# An antibody Fv against Immunity protein 48

The target, Immunity protein 48 from Paenibacillaceae: MTDFLSEHKFEGLKVNHVSRELRLFSNELFELIGIRFEDTSELERQVIAAFCFGALNAIVQRDELNQPQAHALIVALLINEFKYSEKQAVDFAEDLIHATHKEYHPVMNAIIHRGIDGHYQYEKNMLDDLRSNILEVINTVKKKA

The starting antibody Fv: VH: QVQLQESGPGLVKPSETLSLTCTVSGFSSSSGDYHWVRQAPGKGLEWLGVIHISGITYYNTPFTSRLTISVDTSKNQFSLKLSSVTAADTAVYYCARAPLDYMDHWGQGTLVTVSS VL: EIVLTQSPDFQSVTPKEKVTITCRASQSVSTALHWYQQKPDQSPKLLIKHASTLLSGIPSRFSGSGSGTDFTLTINSLEAEDAATYYCQQAYSWLETFGQGTKLEIK

This is the structural model for those sequences.
Amino acid sequence: MTDFLSEHKFEGLKVNHVSRELRLFSNELFELIGIRFEDTSELERQVIAAFCFGALNAIVQRDELNQPQAHALIVALLINEFKYSEKQAVDFAEDLIHATHKEYHPVMNAIIHRGIDGHYQYEKNMLDDLRSNILEVINTVKKKA
Amino acid sequence: QVQLQESGPGLVKPSETLSLTCTVSGFSSSSGDYHWVRQAPGKGLEWLGVIHISGITYYNTPFTSRLTISVDTSKNQFSLKLSSVTAADTAVYYCARAPLDYMDHWGQGTLVTVSS
Amino acid sequence: EIVLTQSPDFQSVTPKEKVTITCRASQSVSTALHWYQQKPDQSPKLLIKHASTLLSGIPSRFSGSGSGTDFTLTINSLEAEDAATYYCQQAYSWLETFGQGTKLEIK
């Protein structure tokens, strides 16, 4: 019983640390791009969210999170930081998970991979590079004359 | 203003390792994906592989046992090593940058001849 | 492996005429298909991304269309500088591939 309780407490602390790290990462992206959340378009929100899902994938691998933990973390981020409804967040999280397979959505998959790179930049405190990364992704997706 | 330049030996002996470097300038080295593409004399383009700045790589299937792509972010450099070369590996080798899933900047290319 | 088959392999064309190059994929690549131009002794140059989006600085006489398995590159009024080899490329799969190329020459 004691070992079981310790394992549950340790897992809860790990998920809480990852949730905080992911929230801080998303906040840093908004600071770097210089756009307040309320001023973003839906396209910009979807790009930034997919980029953050990339960062979560890097954290999942680093910290050996399981699939239910990863799912809960992205849904929570979408609701709390991106203000999606519960249904919208679950639907979008499902799309993001499917987009880890390139053939599901090649552009969204590319954004997720840029988010993996973004997490690397964030961990190394390469904030100018992170700014350039996310801005290029947003601008590239928006280049529709 | 983004520029890529391939460098390395132009002549490599059979069975040895072909080694090339792509130097990136005019852009931050830590963004985008970097591809290697080659073109045998008189032939079409052949995709070799890609590296993400995080270190994740994908290789074209025939090359998985012989090809290594790596990155050195401190030098703004990406490298290609192809082991156990034969005359069939004689080609112009290009590096290219992709902001998403398309290659919008290419190096000048460098001819590598495999000959005894 | 996704095979891209271009048509024609070679075409000799008169300036000012319309040229159509096709690319057929062995399976659907959605719109993850891109077109490159390569002039003699030069590196490839990206013309069109995602089947139909023309890159900045590319002349408006170039256009692309298609989705799935059948794609077309069109040059509406050919100019002498367009003499080159044209390649389609898919990025739908991690195993990316190029078409065999279409060489255009001026009559």
């Amino acid at each position: 019983m004691t070992d079981f309780l310790s394992e549950h407490k340790f897992e809860g602390l790990k998920v809480n640390h990852v949730s905080r790290e992911l929230r801080l990462f998303s906040n840093e992206l908004f600071e770097l791009i210089g756009i307040r959340f309320e001023d973003t378009s839906e396209l910009e929100r979807q790009v930034i969210a997919a980029f953050c899902f990339g960062a979560l994938n890097a954290i999942v691998q680093r910290d050996e999170l399981n699939q239910p933990q990863a799912h809960a973390l992205i849904v929570a981020l979408l609701i709390n930081e991106f203000k999606y409804s519960e249904k919208q967040a679950v639907d979008f999280a499902e799309d993001l998970i499917h987009a880890t397979h390139k053939e599901y959505h090649p552009v969204m998959n590319a954004i997720i991979h840029r988010g993996i790179d973004g997490h690397y930049q964030y961990e190394k405190n390469m904030l100018d590079d992170l700014r350039s990364n996310i801005l290029e992704v947003i601008n590239t997706v928006k280049k529709k004359a | 203003q983004v520029q890529l330049q391939e460098s390395g030996p132009g002549l490599v002996k059979p069975s040895e390792t072909l080694s090339l470097t792509c130097t990136v300038s005019g852009f931050s080295s830590s963004s985008g994906d970097y591809h290697w593409v080659r073109q045998a004399p008189g032939k079409g383009l052949e995709w070799l592989g890609v590296i993400h700045i995080s270190g994740i790589t994908y290789y074209n299937t025939p090359f998985t046992s012989r090809l290594t792509i790596s990155v050195d972010t401190s030098k703004n450099q990406f490298s290609l090593k192809l082991s156990s070369v034969t005359a069939a590996d004689t080609a112009v080798y290009y590096c290219a940058r992709a902001p998403l899933d398309y290659m919008d900047h290419w190096g000048q290319g460098t001819l590598v001849t495999v000959s005894s | 492996e996704i095979v891209l088959t271009q048509s024609p392999d070679f075409q000799s064309v008169t300036p000012k005429e319309k040229v159509t190059i096709t690319c057929r994929a062995s399976q659907s690549v959605s719109t993850a298909l891109h077109w490159y131009q390569q002039k003699p002794d030069q590196s490839p140059k990206l013309l069109i991304k995602h089947a139909s989006t023309l890159l900045s600085g590319i002349p408006s006489r170039f256009s692309g269309s298609g989705s799935g398995t059948d794609f077309t590159l069109t040059i509406n009024s050919l100019e002498a500088e367009d003499a080159a080899t044209y390649y389609c490329q898919q990025a739908y799969s991690w195993l990316e591939t190029f078409g065999q190329g279409t060489k255009l020459e001026i009559k």

The site lay on the target's helices between K102 and K144. In the starting design, the light chain met target K102, E103, P106 and V107, while the heavy chain covered a stretch including H113, R114, D117, E136 and T140. Residues are numbered sequentially along each chain, without an antibody numbering scheme.

Every structure and effect described here came from computational prediction, and none was measured. Each round tested a mutation against the parent sequence, meaning the best design up to that point.

## The heavy-chain loops around target H113, R114 and D117

In round 1, the binder bearing heavy-chain H52Y was predicted to outperform the parent sequence by a wide margin. Histidine at this CDR-H2 position rested against target H113, and tyrosine kept the same partner. Its larger ring may have covered the target's imidazole more fully, although the contacts alone did not explain so large a gain. H52Y was carried forward.

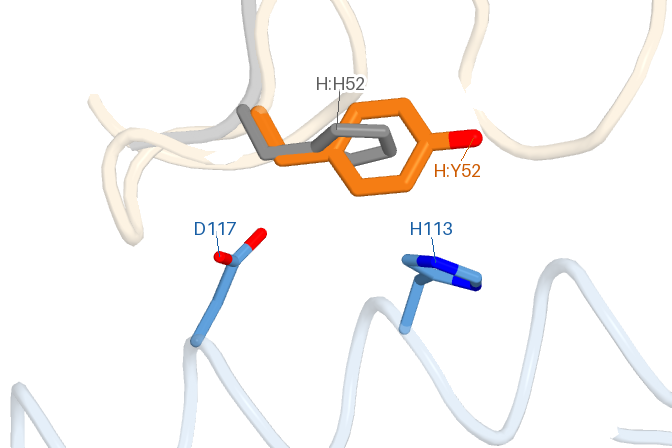
Heavy-chain H52Y beside target H113 and D117, with the old side chain in gray, the new one in orange and target residues in blue. These views use one predicted model apiece and draw its polar contacts as dashes; the discussion ignores those that don't recur across predictions.

According to the model, heavy-chain S54Q in round 2 likely diminished binding severely. In CDR-H2, S54 hydrogen-bonded to target D117 through both backbone and side chain. The glutamine variant could not be placed reliably on the target, so its contacts were unknown. Glutamine can also donate hydrogen bonds, but its longer reach may have overshot a carboxylate that suited serine's short hydroxyl. S54 stayed.

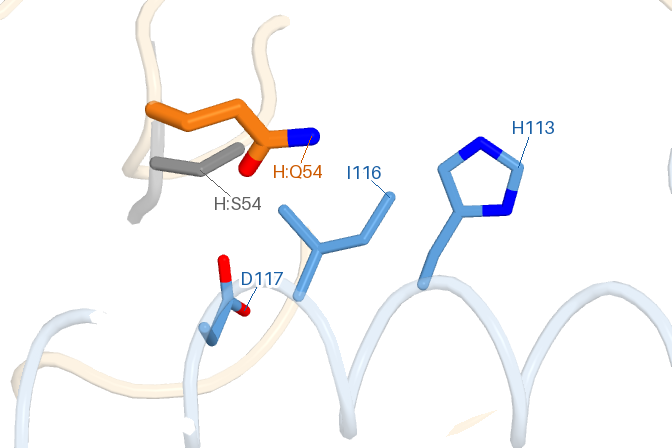
Heavy-chain S54Q with target H113, I116 and D117.

Round 3 changed the binder by heavy-chain P99Y, and what followed was a large predicted impairment. P99, in CDR-H3, made a backbone hydrogen bond to target R114, whereas tyrosine left the modelled complex uncertain. Proline restricts the backbone, so a bulky, less constrained replacement may have disturbed the loop shape that presented this bond. The mutation was dropped.

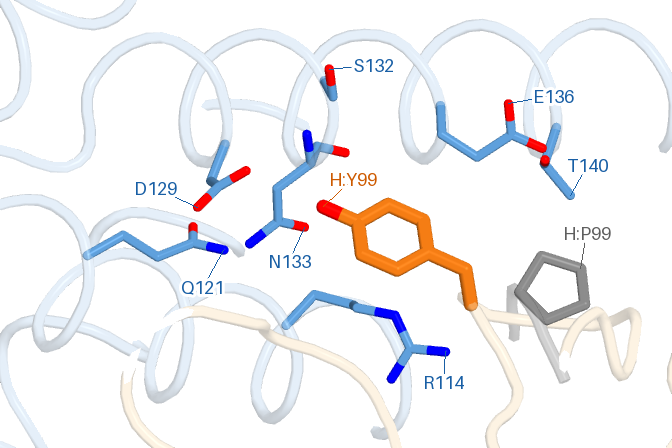
Heavy-chain P99Y among target residues including R114, E136 and T140.

With heavy-chain S54Y in round 4, predicted binding suffered badly. The serine that bonded to target D117 was again replaced, and again no dependable binding arrangement emerged. Since a flexible amide and an aromatic ring fared alike, the position probably needed a small side chain that could hydrogen-bond at close range. The parent sequence stood.

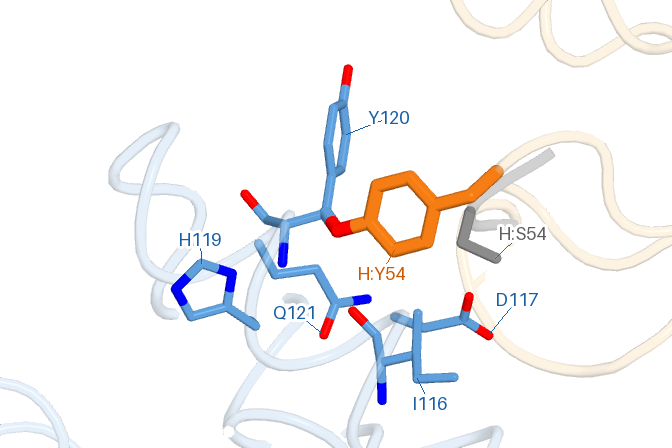
Heavy-chain S54Y near target I116, D117, Y120 and Q121.

For the heavy-chain G32D variant of round 5, binding was expected to fall far below that of the parent sequence. G32, in CDR-H1, only grazed target R114 and D117, and the model found no trustworthy placement for the variant. Aspartate might have paired with R114, but it also brought bulk and negative charge near D117, and either could have been costly. Glycine was retained.

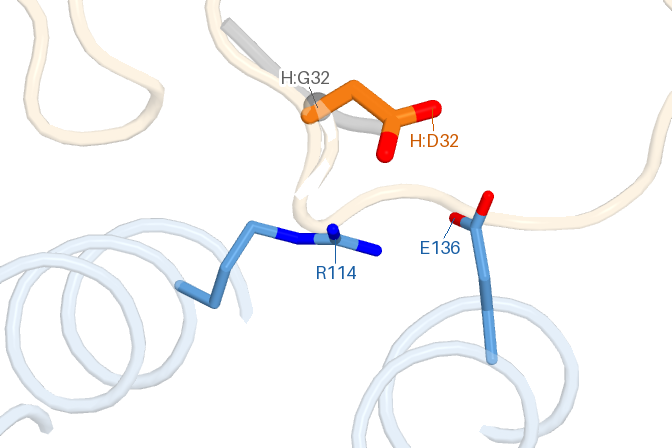
Heavy-chain G32D laid onto the parent's pose, with target R114 and E136.

In round 6, the binder bearing heavy-chain G32R greatly underperformed the parent sequence in the prediction. Glycine's light contact with target R114 and D117 again gave way to an uncertain complex. Opposite charges had now both done poorly, which pointed to limited room or a need for glycine's backbone freedom. This mutation was also set aside.

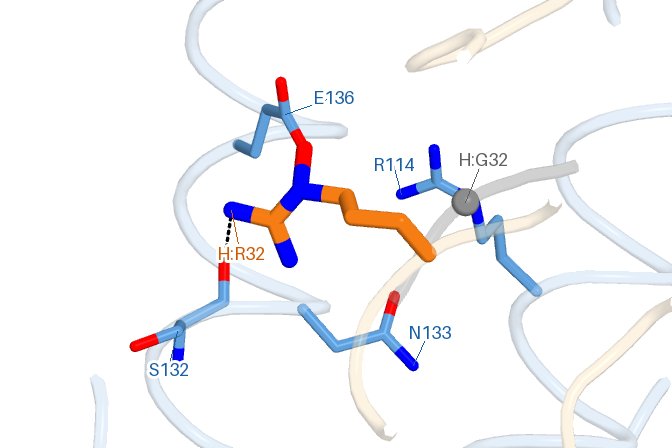
Heavy-chain G32R with target R114, S132, N133 and E136.

## The flanks of the site, near target P106 and N133

From what the model said in round 7, light-chain A32T likely enhanced binding. This CDR-L1 residue lay against target P106 both before and after, while light-chain H50 lost its contact with target V107. Threonine's branched side chain may have fitted the proline ring more snugly than alanine's lone methyl, enough to outweigh that loss. A32T joined the parent sequence.

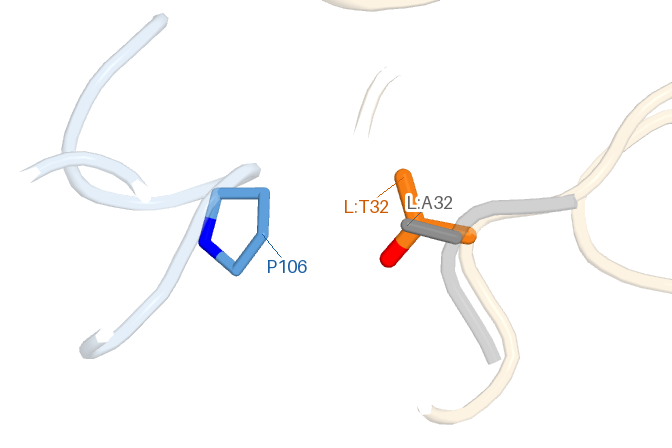
Light-chain A32T beside target P106.

Round 8 introduced heavy-chain S31M, and the computed result was weaker binding. Serine in CDR-H1 touched target N133, while methionine spread across S132, N133 and E136. All of these are polar, so a hydrophobic side chain probably had little to gain by covering them. S31 was kept.

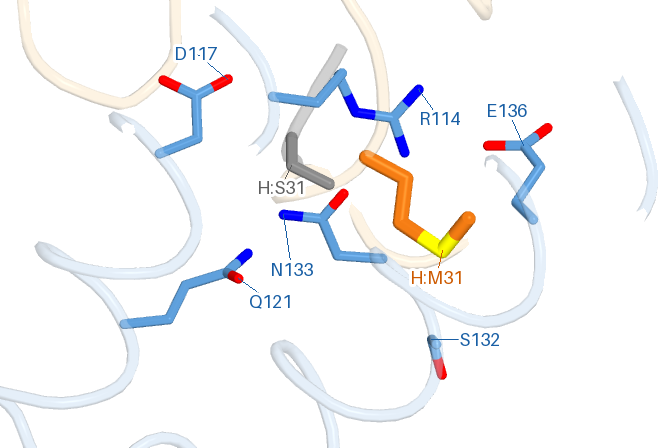
Heavy-chain S31M among target residues including S132, N133 and E136.

As for light-chain L95P in round 9, predicted binding improved. Neither leucine nor proline at this CDR-L3 position kept a consistent contact with the target. Next door, light-chain S93 exchanged a backbone hydrogen bond to target K102 for packing against E103, and farther away heavy-chain I53 gained contact with target Q121. The benefit was presumably indirect, with proline favoring a useful loop shape. L95P was carried forward.

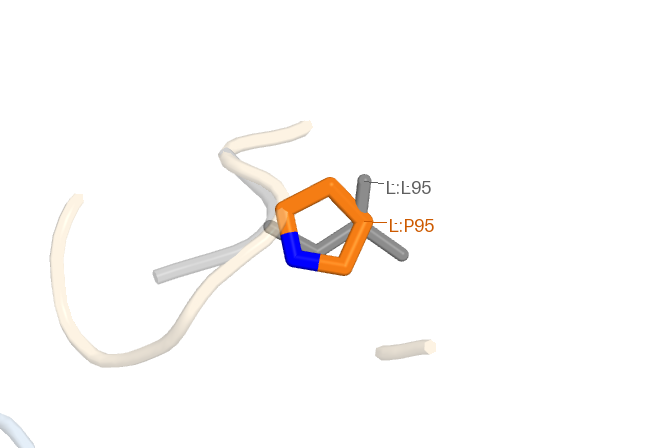
Light-chain L95P, with no target residue close enough to be drawn.

With heavy-chain S31Y in round 10, binding was expected to stay about level with the parent sequence. Like methionine, tyrosine extended the contact from target N133 to S132 and E136, but heavy-chain I53 lost touch with target Q121. Broader coverage of this polar patch apparently brought no net benefit, and serine remained.

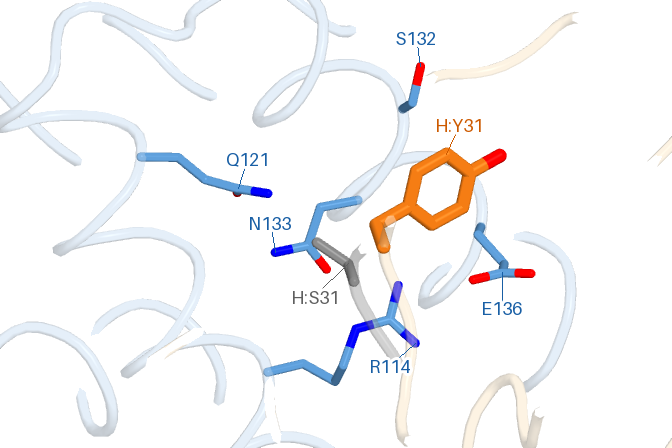
Heavy-chain S31Y with target R114, Q121, S132, N133 and E136.

## CDR-H2 and CDR-H1, from target I116 to E136

In round 11, the binder bearing heavy-chain I56K was predicted to underperform the parent sequence. Isoleucine in CDR-H2 nestled against target H113 and I116, whereas lysine found no lasting partner. Heavy-chain S54 also lost a hydrogen bond to target D117, and heavy-chain I53 lost its contact with target Q121. Replacing a compact hydrophobic group with a flexible, charged one seemed to loosen the surrounding loop. I56 stayed.

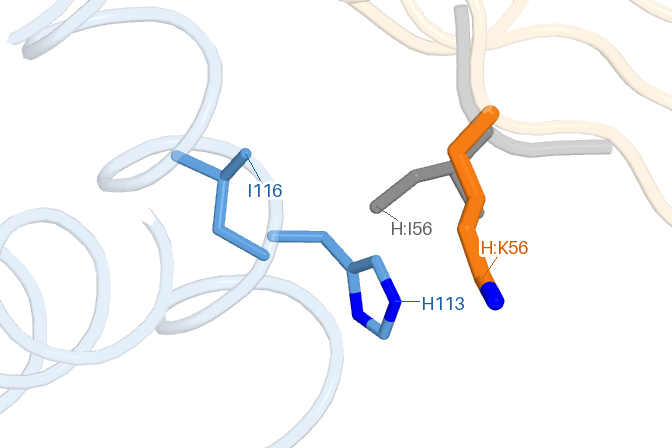
Heavy-chain I56K beside target H113 and I116.

Round 12 tried heavy-chain G32R on the updated parent sequence, and the model indicated that it likely diminished binding. Where glycine had brushed target R114 and D117, arginine now lay against E136 and formed a salt bridge with it. Heavy-chain S31 gained a backbone hydrogen bond to target R114, and heavy-chain R97 no longer sat close to that residue's like charge, although the contact between heavy-chain I53 and target Q121 disappeared. The cost of accommodating arginine may have exceeded these electrostatic gains, so G32 was retained.

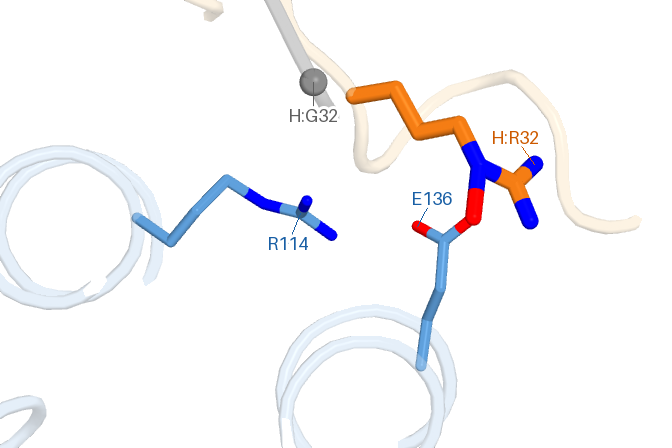
Heavy-chain G32R with target R114 and E136.

Round 13 applied heavy-chain S31M to the current parent sequence, with essentially no net effect on predicted binding. Methionine again reached beyond target N133 to S132 and E136. Heavy-chain I53 lost its contact with target Q121, while the close approach of heavy-chain R97 to target R114 was relieved, and these changes may have offset each other. The contrast with round 8 suggested that a mutation's cost could depend on the rest of the sequence. It was not adopted.

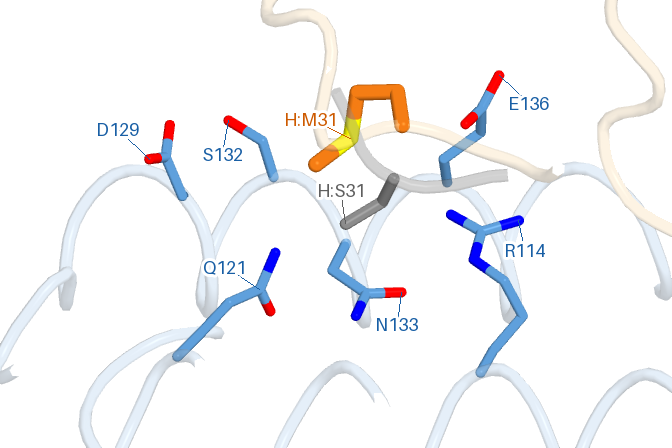
Heavy-chain S31M near target R114, Q121, S132, N133 and E136.

## The loops facing target K102 and R114

With light-chain W94D in round 14, modelled binding suffered. Tryptophan in CDR-L3 had lain against target K102. Aspartate formed a salt bridge with it instead, and light-chain S93 gained a hydrogen bond to target E103. Lysine has a long hydrocarbon stem that suits an aromatic face, and light-chain E96 had offered it a charged partner from the start. Another acid probably added less than the ring had provided, and W94 was kept.

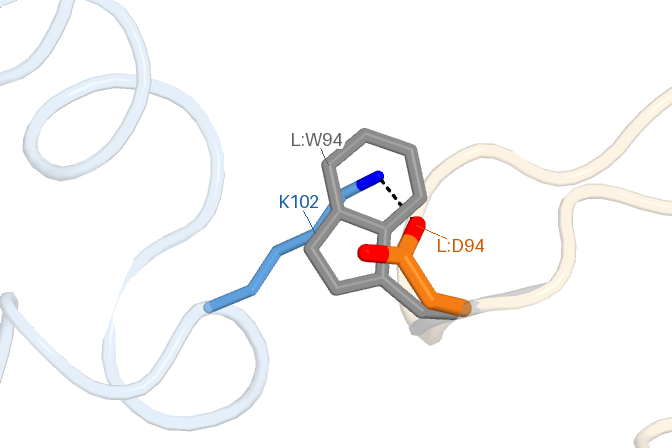
Light-chain W94D beside target K102.

For the heavy-chain D33P variant of round 15, binding was expected to increase relative to the parent sequence. Both aspartate and proline in CDR-H1 only skimmed target R114, but neighboring heavy-chain G32 gained a backbone hydrogen bond to it. Heavy-chain Y52 also came to rest against target D117, and light-chain S93 hydrogen-bonded to target E103. Proline may have held the loop in a shape that let other residues engage. D33P was accepted.

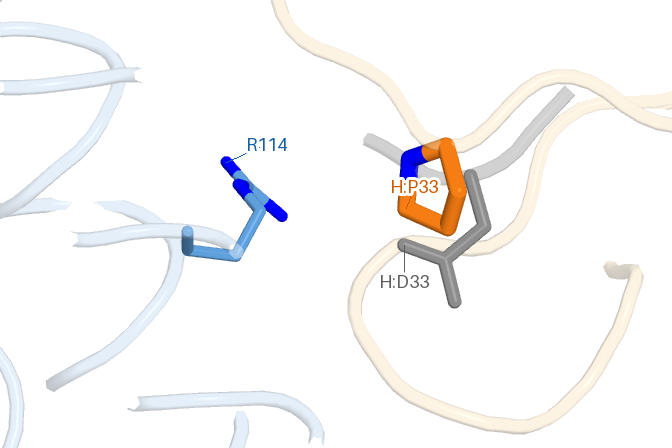
Heavy-chain D33P beside target R114.

## The interface as a whole

The best design of the series combined heavy-chain H52Y+D33P with light-chain A32T+L95P, and its predicted binding ranked far above that of the start.

Its sequence: VH: QVQLQESGPGLVKPSETLSLTCTVSGFSSSSGPYHWVRQAPGKGLEWLGVIYISGITYYNTPFTSRLTISVDTSKNQFSLKLSSVTAADTAVYYCARAPLDYMDHWGQGTLVTVSS VL: EIVLTQSPDFQSVTPKEKVTITCRASQSVSTTLHWYQQKPDQSPKLLIKHASTLLSGIPSRFSGSGSGTDFTLTINSLEAEDAATYYCQQAYSWPETFGQGTKLEIK

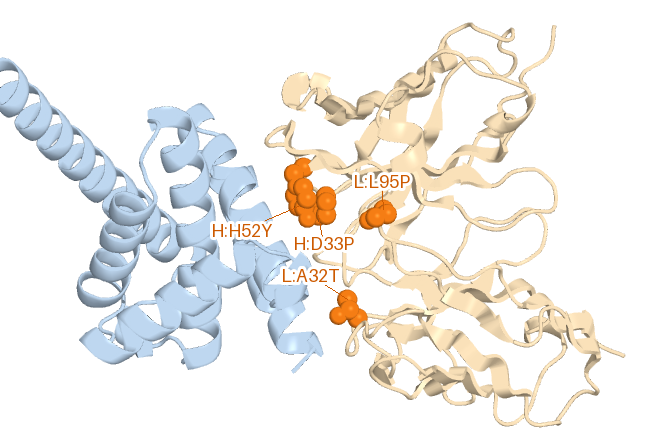
The whole final complex, with the target in pale blue, the binder in pale orange and the side chains that differ from the start as orange spheres.

Against target H113, I116 and D117, the predictions favored a closely fitted heavy-chain CDR-H2, with aromatic Y52, small hydrogen-bonding S54 and hydrophobic I56. Target R114 was met by backbone hydrogen bonds from heavy-chain G32 and P99, with proline preferred at heavy-chain position 33. Heavy-chain R97 paired with target E136, and heavy-chain L100 covered target A110, I111 and T140, although neither binder position was varied.

On the light chain, the predictions favored threonine at 32 against target P106, tryptophan at 94 against target K102, and proline at 95, probably for loop shape. Light-chain E96, also never varied, supplied the salt bridge to K102.

The predictions argued against large side chains at heavy-chain 54, charged replacements at heavy-chain 32 or 56, tyrosine at heavy-chain 99 and aspartate at light-chain 94. Extra bulk at heavy-chain 31 was neutral at best. Overall, they favored close packing and well-shaped loops over wider reach or added salt bridges.